The target is an RNA polymerase sigma-70 region 4 domain-containing protein from Actinobacillus.

Target sequence: MAAAIDFIKKNYDLKKSLSQDEKEQLLRRFEISERSLETYISRARKEMRINSTDLGEKIYKLRKSDANVTWEEIARMFERTIDSVKALEKRYKKRLLEESSK

Starting minibinder sequence: SELEEEVEEEVEEVLSYPGWEKFFNNAVFYLQIDFDLDEMEAKWVAVRLVRELRRKGISGEEALNNKERIMKEYSAYISKLIDELDALLEAQ

In silico complex, binder last:
């Protein structure tokens, strides 16, 4: 259920385990089984992972297009630490180089 | 692979530490999201992060209750671990 997945992504910190109370609220709100809820949480987390991978490319392209942007500005823009945004770009650049050498 | 087998052994050791399972599992997911690591890489780093926190005398309960602060404070250490992992993988 795409609507349930979007709601979960917007309203819960999926970097953490949901509490039992939070799970019960979702079971009632969407009238779903516990097994269905586990599936939706898993899909939401997978989407978070894909979006994070795409972020490295966005950071790389932003830095190429704007020589004046700072790492601090990028970290604020994407709500991450400076070390995180640097790592995301570095991992994208590594993938880019690996693809170009094939 | 040999590295994957070594990582799984280390993960089992860390999961045997009293009170560390929840922090470890949360850290593995956090590393995949915020540092773009795959699961094996995130486990390798999380094992070493847990070892470092334990060396400093931090309990699993304390780590879990302060997860967001710890992950932020250790982000430079995490980046160093990732550099070490990348070098190891490149040497294979």
């Amino acid at each position: 259920m795409a609507a349930a997945i979007d709601f979960i992504k917007k309203n819960y910190d999926l970097k953490k385990s949901l509490s039992q109370d939070e799970k019960e609220q979702l079971l009632r709100r969407f009238e779903i089984s516990e097994r269905s809820l586990e599936t939706y949480i898993s899909r939401a987390r997978k989407e978070m992972r894909i979006n994070s991978t795409d972020l490295g490319e966005k950071i790389y392209k932003l830095r190429k297009s704007d020589a004046n942007v700072t790492w601090e500005e990028i970290a604020r823009m994407f709500e991450r630490t400076i070390d995180s945004v640097k790592a995301l770009e570095k991992r994208y650049k590594k993938r880019l180089l690996e693809e170009s050498s094939k | 692979s040999e590295l994957e087998e070594e990582v799984e052994e280390e993960v089992e050791e860390v999961l045997s530490y009293p009170g560390w399972e929840k922090f470890f599992n949360n850290a593995v997911f956090y590393l995949q999201i915020d540092f773009d690591l795959d699961e094996m890489e995130a486990k390798w780093v999380a094992v070493r992060l847990v070892r470092e926190l334990r060396r400093k005398g931090i309990s699993g309960e304390e780590a879990l209750n302060n997860k967001e602060r710890i992950m932020k404070e250790y982000s430079a250490y995490i980046s160093k671990l990732i550099d070490e992992l990348d070098a190891l993988l490149e040497a294979q």

All structures and outcomes here are computed predictions about the binding interface, not measurements.

## Candidate 1

With the starting design as the baseline, what does Asn26Trp/Phe29Tyr do in the binder's helix 2?

Prediction: The pair is computed to be unfavorable. In the baseline, Asn26 rests against target Lys16, and Phe29 against target Leu14, Lys15 and Arg45. A bulky indole and an added hydroxyl may crowd this patch, but the edited complex is too uncertain to show how. The baseline stays.

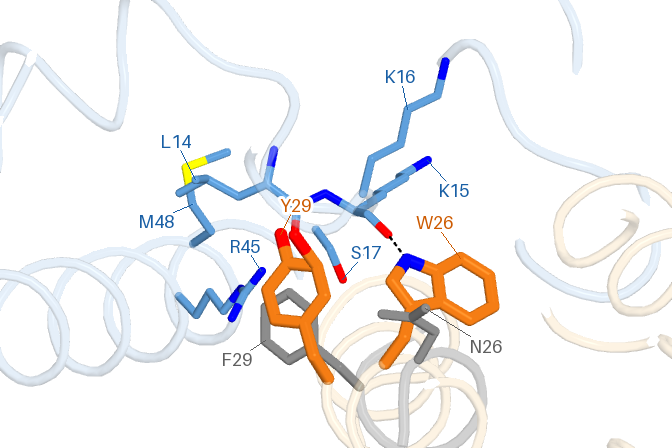
Asn26Trp/Phe29Tyr near target Leu14, Lys15, Lys16 and Arg45, with old side chains gray, new ones orange and target residues blue. The close-ups each come from a single predicted structure, whose polar contacts are dashed; a bond that most other predictions lack is treated as absent in the text.

## Candidate 2

How does the binder respond to Glu68Leu/Asp83Glu in helix 4?

Prediction: Predicted affinity falls sharply, and neither edit is kept. Binder Glu68 sits near the like-charged target Asp13, while binder Asp83 forms a salt bridge with target Lys90. Removing one acid and lengthening the other looks mild, yet no reliable binding arrangement emerges. The old contacts do not explain the loss.

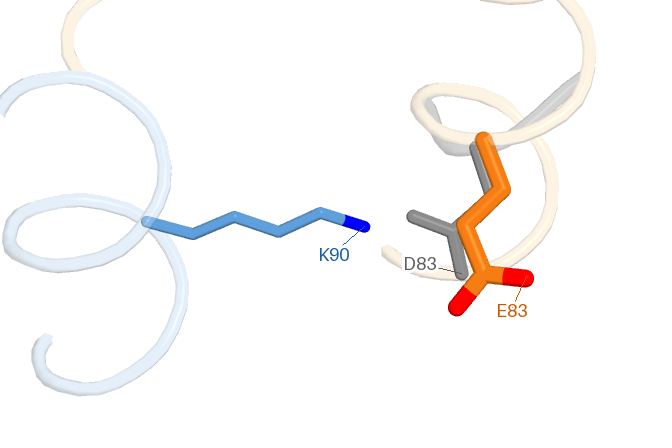
Binder Asp83Glu beside target Lys90, overlaid on the baseline pose.

## Candidate 3

What follows from Asp34Tyr/Ser75Tyr in helices 2 and 4?

Prediction: The edits are predicted to be strongly deleterious and are dropped. Binder Asp34 forms salt bridges with target Lys15 and Arg80, and Ser75 hydrogen-bonds to target Asp83. The tyrosines cannot be placed reliably. Lost charge pairing, added bulk or both could be responsible.

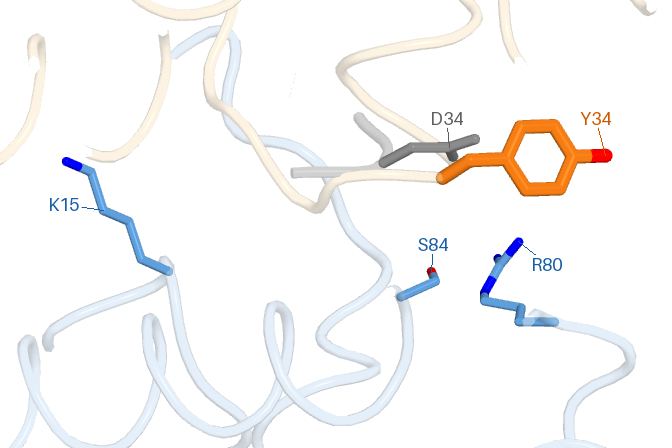
Asp34Tyr with target Lys15, Arg80 and Ser84.

## Candidate 4

Where does Gln32Met/Glu68Asp, in helices 2 and 4, take predicted affinity?

Prediction: It rises sharply, making this the new baseline. Binder Gln32 made a backbone hydrogen bond to target Arg49; Met32 instead lies against that arginine, whose hydrocarbon stem plausibly suits a flexible, nonpolar partner. The shorter Asp68 has no steady target contact in this model, perhaps easing repulsion from target Asp13. Binder Ile33 also gains a backbone hydrogen bond to target Arg80. Neither edit can be credited alone.

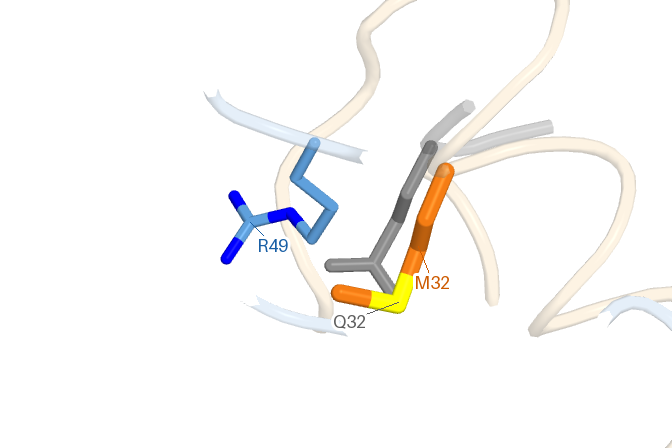
Gln32Met beside target Arg49.

## Candidate 5

What is the effect of Phe29Tyr/Phe35Val/Asp86Asn, spanning helices 2 and 4?

Prediction: The combination is computed to be highly unfavorable, so the baseline holds. Binder Phe29 contacts target Lys15 and Arg45, Phe35 covers target Asp83, Ser84 and Ala87, and Asp86 pairs with target Arg91 and Lys94. The new geometry is uncertain, but a more polar ring, a smaller nonpolar surface and a missing charge could each contribute.

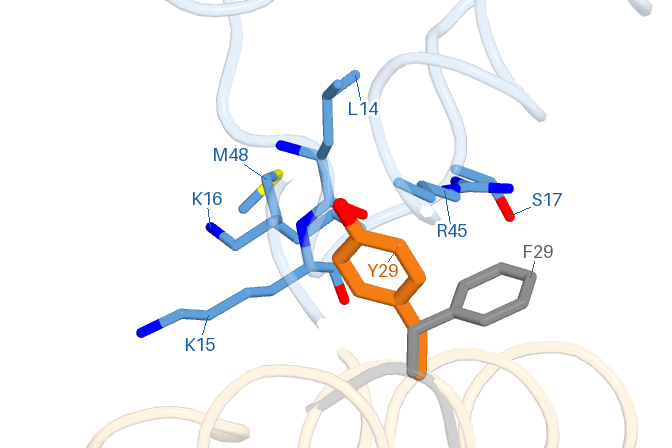
Phe29Tyr overlaid on the baseline pose, near target Lys15, Arg45 and Met48.

## Candidate 6

How does Asn26His/Asp68Glu, in helices 2 and 4, compare with the baseline?

Prediction: Predicted affinity falls, and the edits are set aside. Binder Asn26 hydrogen-bonds to the side chain and backbone of target Ser17, whereas His26 bonds to the backbone of target Lys15. Glu68 gains a salt bridge with target Lys16 but again approaches target Asp13. The lost serine bonds and the nearby like charge may outweigh that gain.

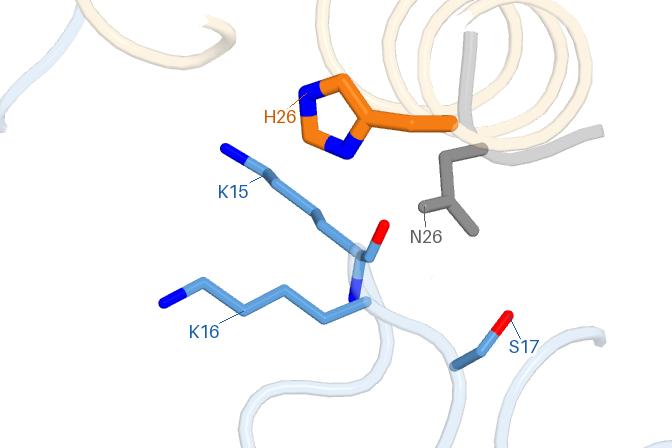
Asn26His with target Lys15, Lys16 and Ser17.

## Candidate 7

What happens with Met32Gln/Asp38Asn, in helix 2 and the following loop?

Prediction: This candidate is predicted to be deleterious and is not kept. Binder Gln32 lies against target Arg49 as methionine did, and position 38 still only grazes it. Nearby, binder Ile33 loses contact with target Lys15 and Ser52, and Asp36 loses its hydrogen bond to target Thr53, suggesting an indirect cost.

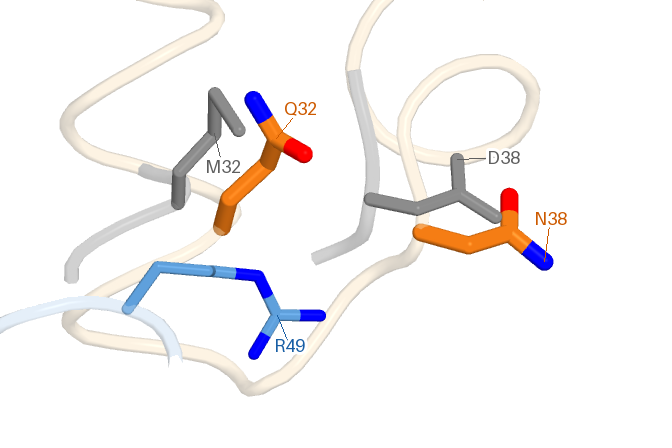
Met32Gln/Asp38Asn around target Arg49.

## Candidate 8

How does Ile33Glu/Ser75His fare in helices 2 and 4?

Prediction: Predicted affinity drops steeply, leaving the baseline in place. Binder Ile33 nestles among target Lys15, Met48 and Arg49. Despite the positive charges, this site may favor a nonpolar group against the methionine and the basic residues' stems. Histidine may also be too large where Ser75 meets target Asp83. No dependable pose confirms either reading.

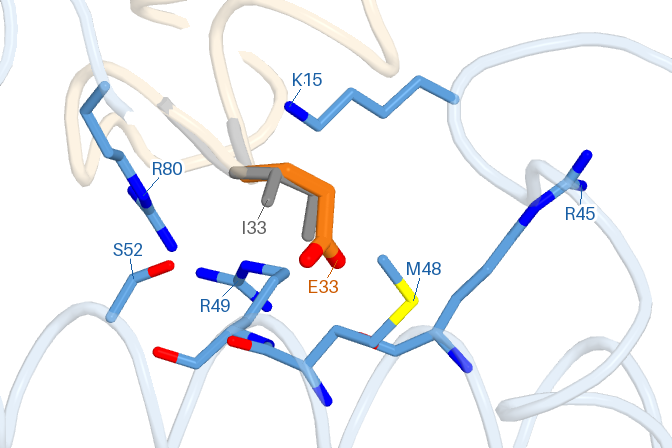
Ile33Glu overlaid on the baseline pose, among target Lys15, Met48, Arg49 and Ser52.

## Candidate 9

What does Glu41Asn/Asp68Tyr/Ser79Asn do across helices 3 and 4?

Prediction: It is computed to be strongly unfavorable and is discarded. Binder Glu41 forms a salt bridge with target Arg91, which neutral asparagine cannot reproduce. Asp68 has no steady partner, and Ser79 only brushes target Asp83. The lost charge is a plausible cause, but the unresolved complex leaves all three edits suspect.

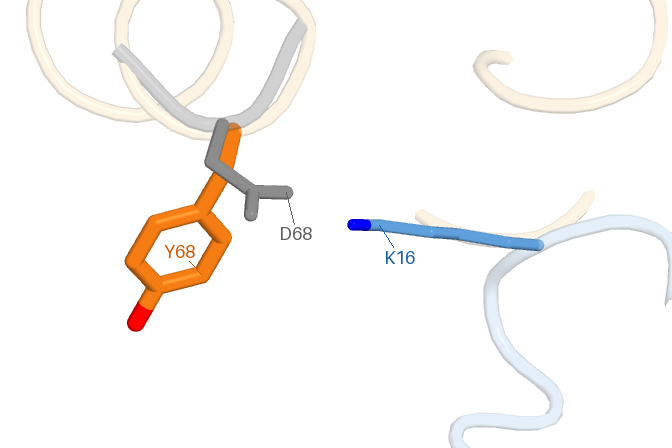
Asp68Tyr near target Lys16, overlaid on the baseline pose.

## Candidate 10

What comes of the neighboring helix 4 edits Ser75Gln/Ala76Glu?

Prediction: A large fall in predicted affinity leaves the baseline unchanged. Binder Ser75 hydrogen-bonds to target Asp83, and Ala76 lies just within reach of it. The replacements have no trustworthy placement, but both are longer, and glutamate could bring a repelling charge toward the target's acid.

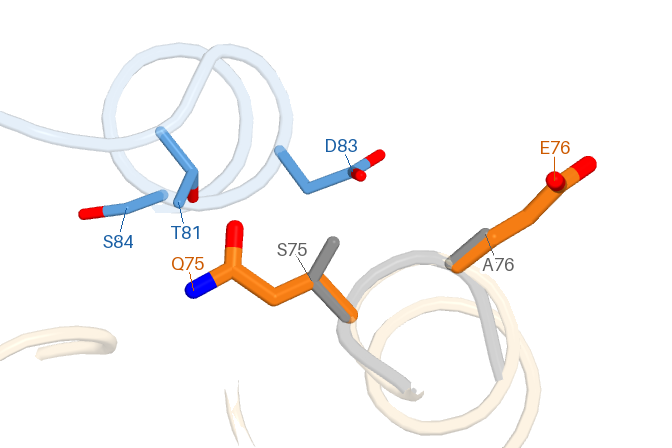
Ser75Gln/Ala76Glu overlaid on the baseline pose, with target Thr81, Asp83 and Ser84.

## Candidate 11

How does Tyr30Leu/Lys67Glu, in helices 2 and 4, affect the design?

Prediction: The pair is predicted to be neutral and is not adopted. Binder Leu30 contacts target Lys15 as tyrosine did, so a ring may be unnecessary here. Lys67 leaned on target Lys16, while Glu67 only skims that loop despite its complementary charge. Elsewhere, gains and losses appear to balance: binder Phe29, for example, trades target Lys15 for Met48.

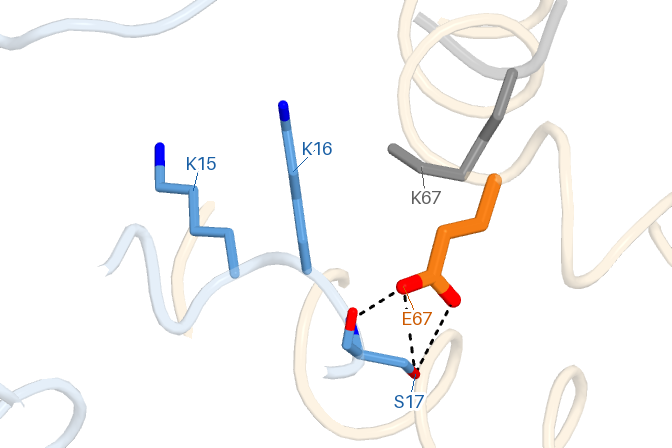
Lys67Glu beside target Lys15, Lys16 and Ser17.

## Candidate 12

What results from Asn26Asp/Lys56Arg/Lys67Leu, in helices 2, 3 and 4?

Prediction: The set is predicted to be beneficial and becomes the baseline. Binder Asp26 keeps the hydrogen bonds to target Ser17 and now nestles against it as well as Lys16. Leu67 preserves the contact with target Lys16, and position 56 still has no steady partner. Adding an acid and removing a positive charge probably suits this lysine-bearing loop, though the contributions cannot be separated.

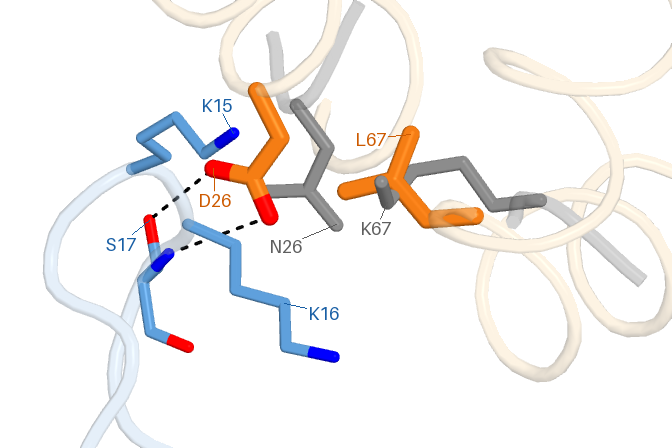
Asn26Asp/Lys67Leu with target Lys15, Lys16 and Ser17.

## Candidate 13

How do helices 2 and 4 take Ile33Trp/Ser75Lys/Asp86Tyr?

Prediction: These edits are computed to be very unfavorable, and none is retained. Tryptophan may overfill the site of binder Ile33 among target Lys15, Met48 and Arg49. Lysine could attract target Asp83 but is far longer than Ser75, and tyrosine cannot replace the salt bridges from Asp86 to target Arg91 and Lys94. Without a credible pose, these remain inferences.

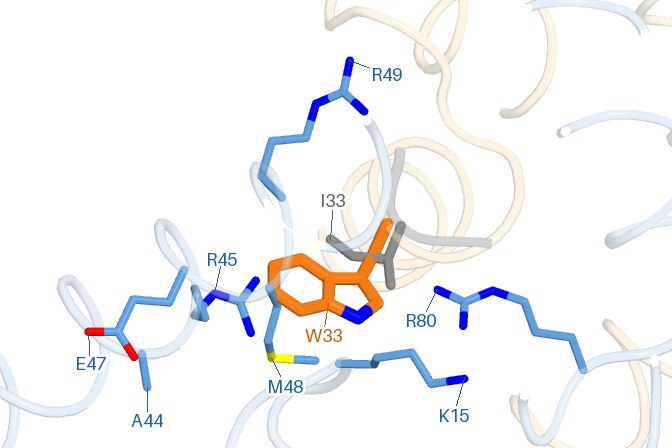
Ile33Trp overlaid on the baseline pose, near target Lys15, Arg45, Met48 and Arg49.

## Candidate 14

What does Leu37Met/Ala76Leu do, in the loop after helix 2 and in helix 4?

Prediction: Predicted affinity is essentially unchanged, and the baseline stays. Binder Met37 loses leucine's backbone hydrogen bond to target Arg49 and only grazes Arg91. Leu76 keeps alanine's backbone bond to target Asp83 and adds packing there. That may help offset the losses, which include salt bridges from binder Asp36 to target Arg49 and binder Asp86 to target Arg91.

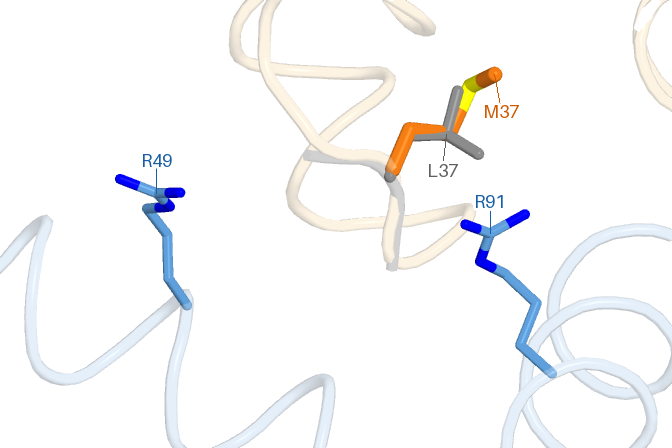
Leu37Met with target Arg49 and Arg91.

## Candidate 15

Where does Asp26Lys/Leu67Phe, in helices 2 and 4, leave the design?

Prediction: The pair is predicted to be strongly deleterious and is dropped. Binder Lys26 still touches target Lys16 but loses the hydrogen bonds to Ser17, while Phe67 loses leucine's contact with target Lys16. A positive side chain probably suits this basic loop poorly, although either edit could contribute.

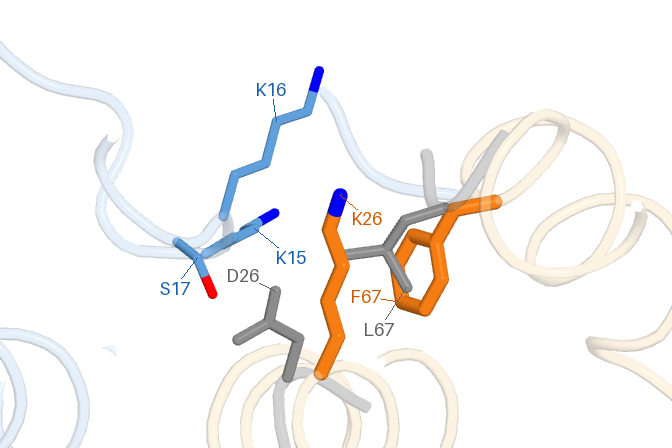
Asp26Lys/Leu67Phe near target Lys15, Lys16 and Ser17.

## Candidate 16

What follows from Asp36Lys/Asp68Gln, in the loop after helix 2 and in helix 4?

Prediction: Predicted affinity falls far below the baseline, which is retained. Binder Asp36 forms salt bridges with target Arg49 and Arg95 and hydrogen-bonds to Thr53, so lysine would likely turn attraction into repulsion. In this baseline, Asp68 pairs with target Lys16 despite lying near Asp13, and glutamine cannot keep that salt bridge. The new contacts are too uncertain to read.

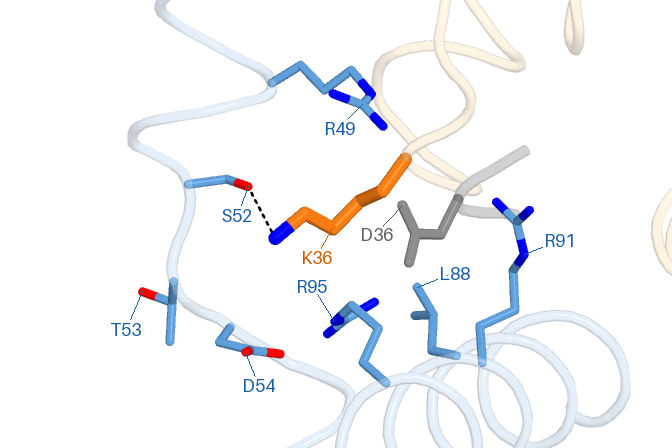
Asp36Lys among target Arg49, Thr53, Arg91 and Arg95.

## Candidate 17

What is the effect of Ile78Phe/Asp83Lys in the binder's helix 4?

Prediction: The pair is computed to be favorable and becomes the baseline. Binder Lys83 gives up aspartate's salt bridge and scarcely reaches target Lys90, while position 78 has no steady target contact before or after. Elsewhere, binder Phe29 gains packing with target Met48 and Arg49, and Phe35 with target Asp83, although binder Ser75 and Asp86 lose polar links to target Asp83 and Arg91, respectively. The binder may settle differently; the edited residues' own contacts do not explain the gain.

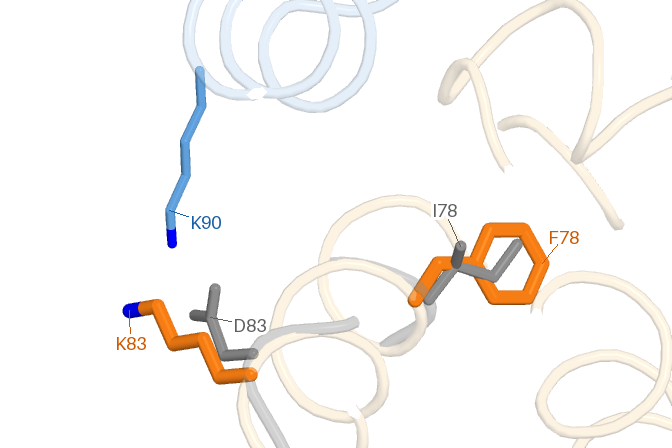
Binder Ile78Phe/Asp83Lys with target Lys90.

## Candidate 18

How does Leu67Tyr/Ser75Asp fare in helix 4?

Prediction: Predicted affinity falls sharply, and the edits are not kept. Binder Tyr67 contacts target Lys16 as leucine did. Asp75 keeps serine's hydrogen bond to target Thr81 but puts a negative charge beside target Asp83. Repulsion is a likely contributor, especially as binder Ala76 loses its backbone bond to that aspartate and Lys72 loses contact with target Thr81.

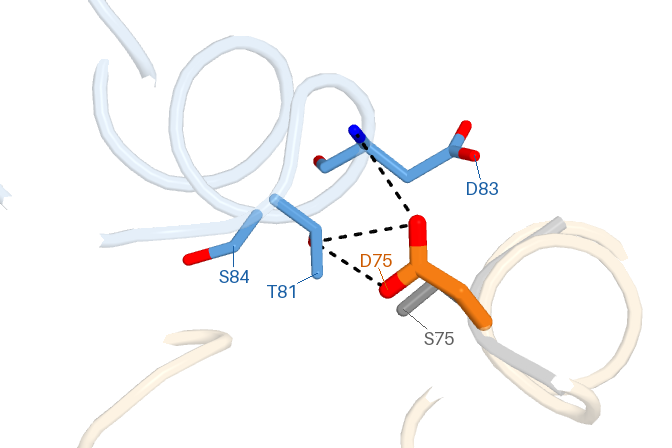
Ser75Asp beside target Thr81, Asp83 and Ser84.

## The resulting design

Candidate 17 is the best overall, with predicted affinity far above the start and a confidently modelled interface. It carries Asn26Asp/Gln32Met/Lys56Arg/Lys67Leu/Glu68Asp/Ile78Phe/Asp83Lys.

Final sequence: SELEEEVEEEVEEVLSYPGWEKFFNDAVFYLMIDFDLDEMEAKWVAVRLVRELRRRGISGEEALNNLDRIMKEYSAYFSKLIKELDALLEAQ

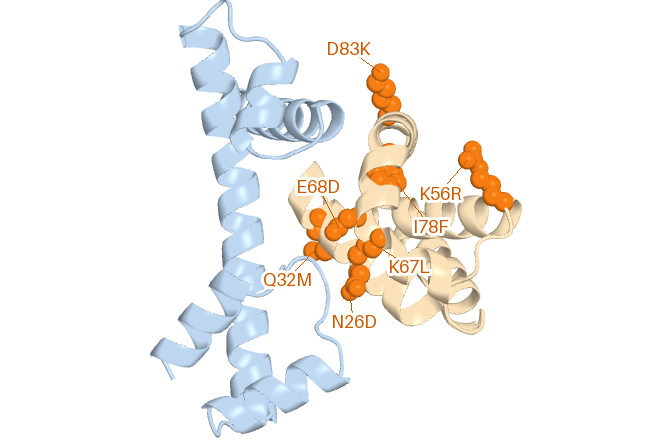
The final complex, with the target pale blue, the binder pale orange and side chains that differ from the start as orange spheres.

## What this target wants

Every candidate combines edits, so preferences at single positions are inferred. The predictions favor a nonpolar face on binder helix 2: Phe29, Met32 and Ile33 against the patch formed by target Lys15, Arg45, Met48 and Arg49, with Phe35 over target Ser84 and Ala87.

Around it, they favor acids facing the target's basic residues: binder Asp34 with target Lys15 and Arg80, Asp36 with target Arg95, and Glu41 with target Arg91. At target Lys16 and Ser17, they favor a short, hydrogen-bonding acid at binder position 26 together with leucine at 67. Not every salt bridge is needed, since the best design lacks those first made by binder positions 83 and 86.

The predictions also favor a small, neutral serine at binder position 75, facing target Thr81 and Asp83; every candidate that replaces it is computed to be strongly unfavorable. They likewise argue against tyrosine at binder position 29, charge or extra bulk at 33, removing the acids at 34 or 41, and positive charge at 26 or 36.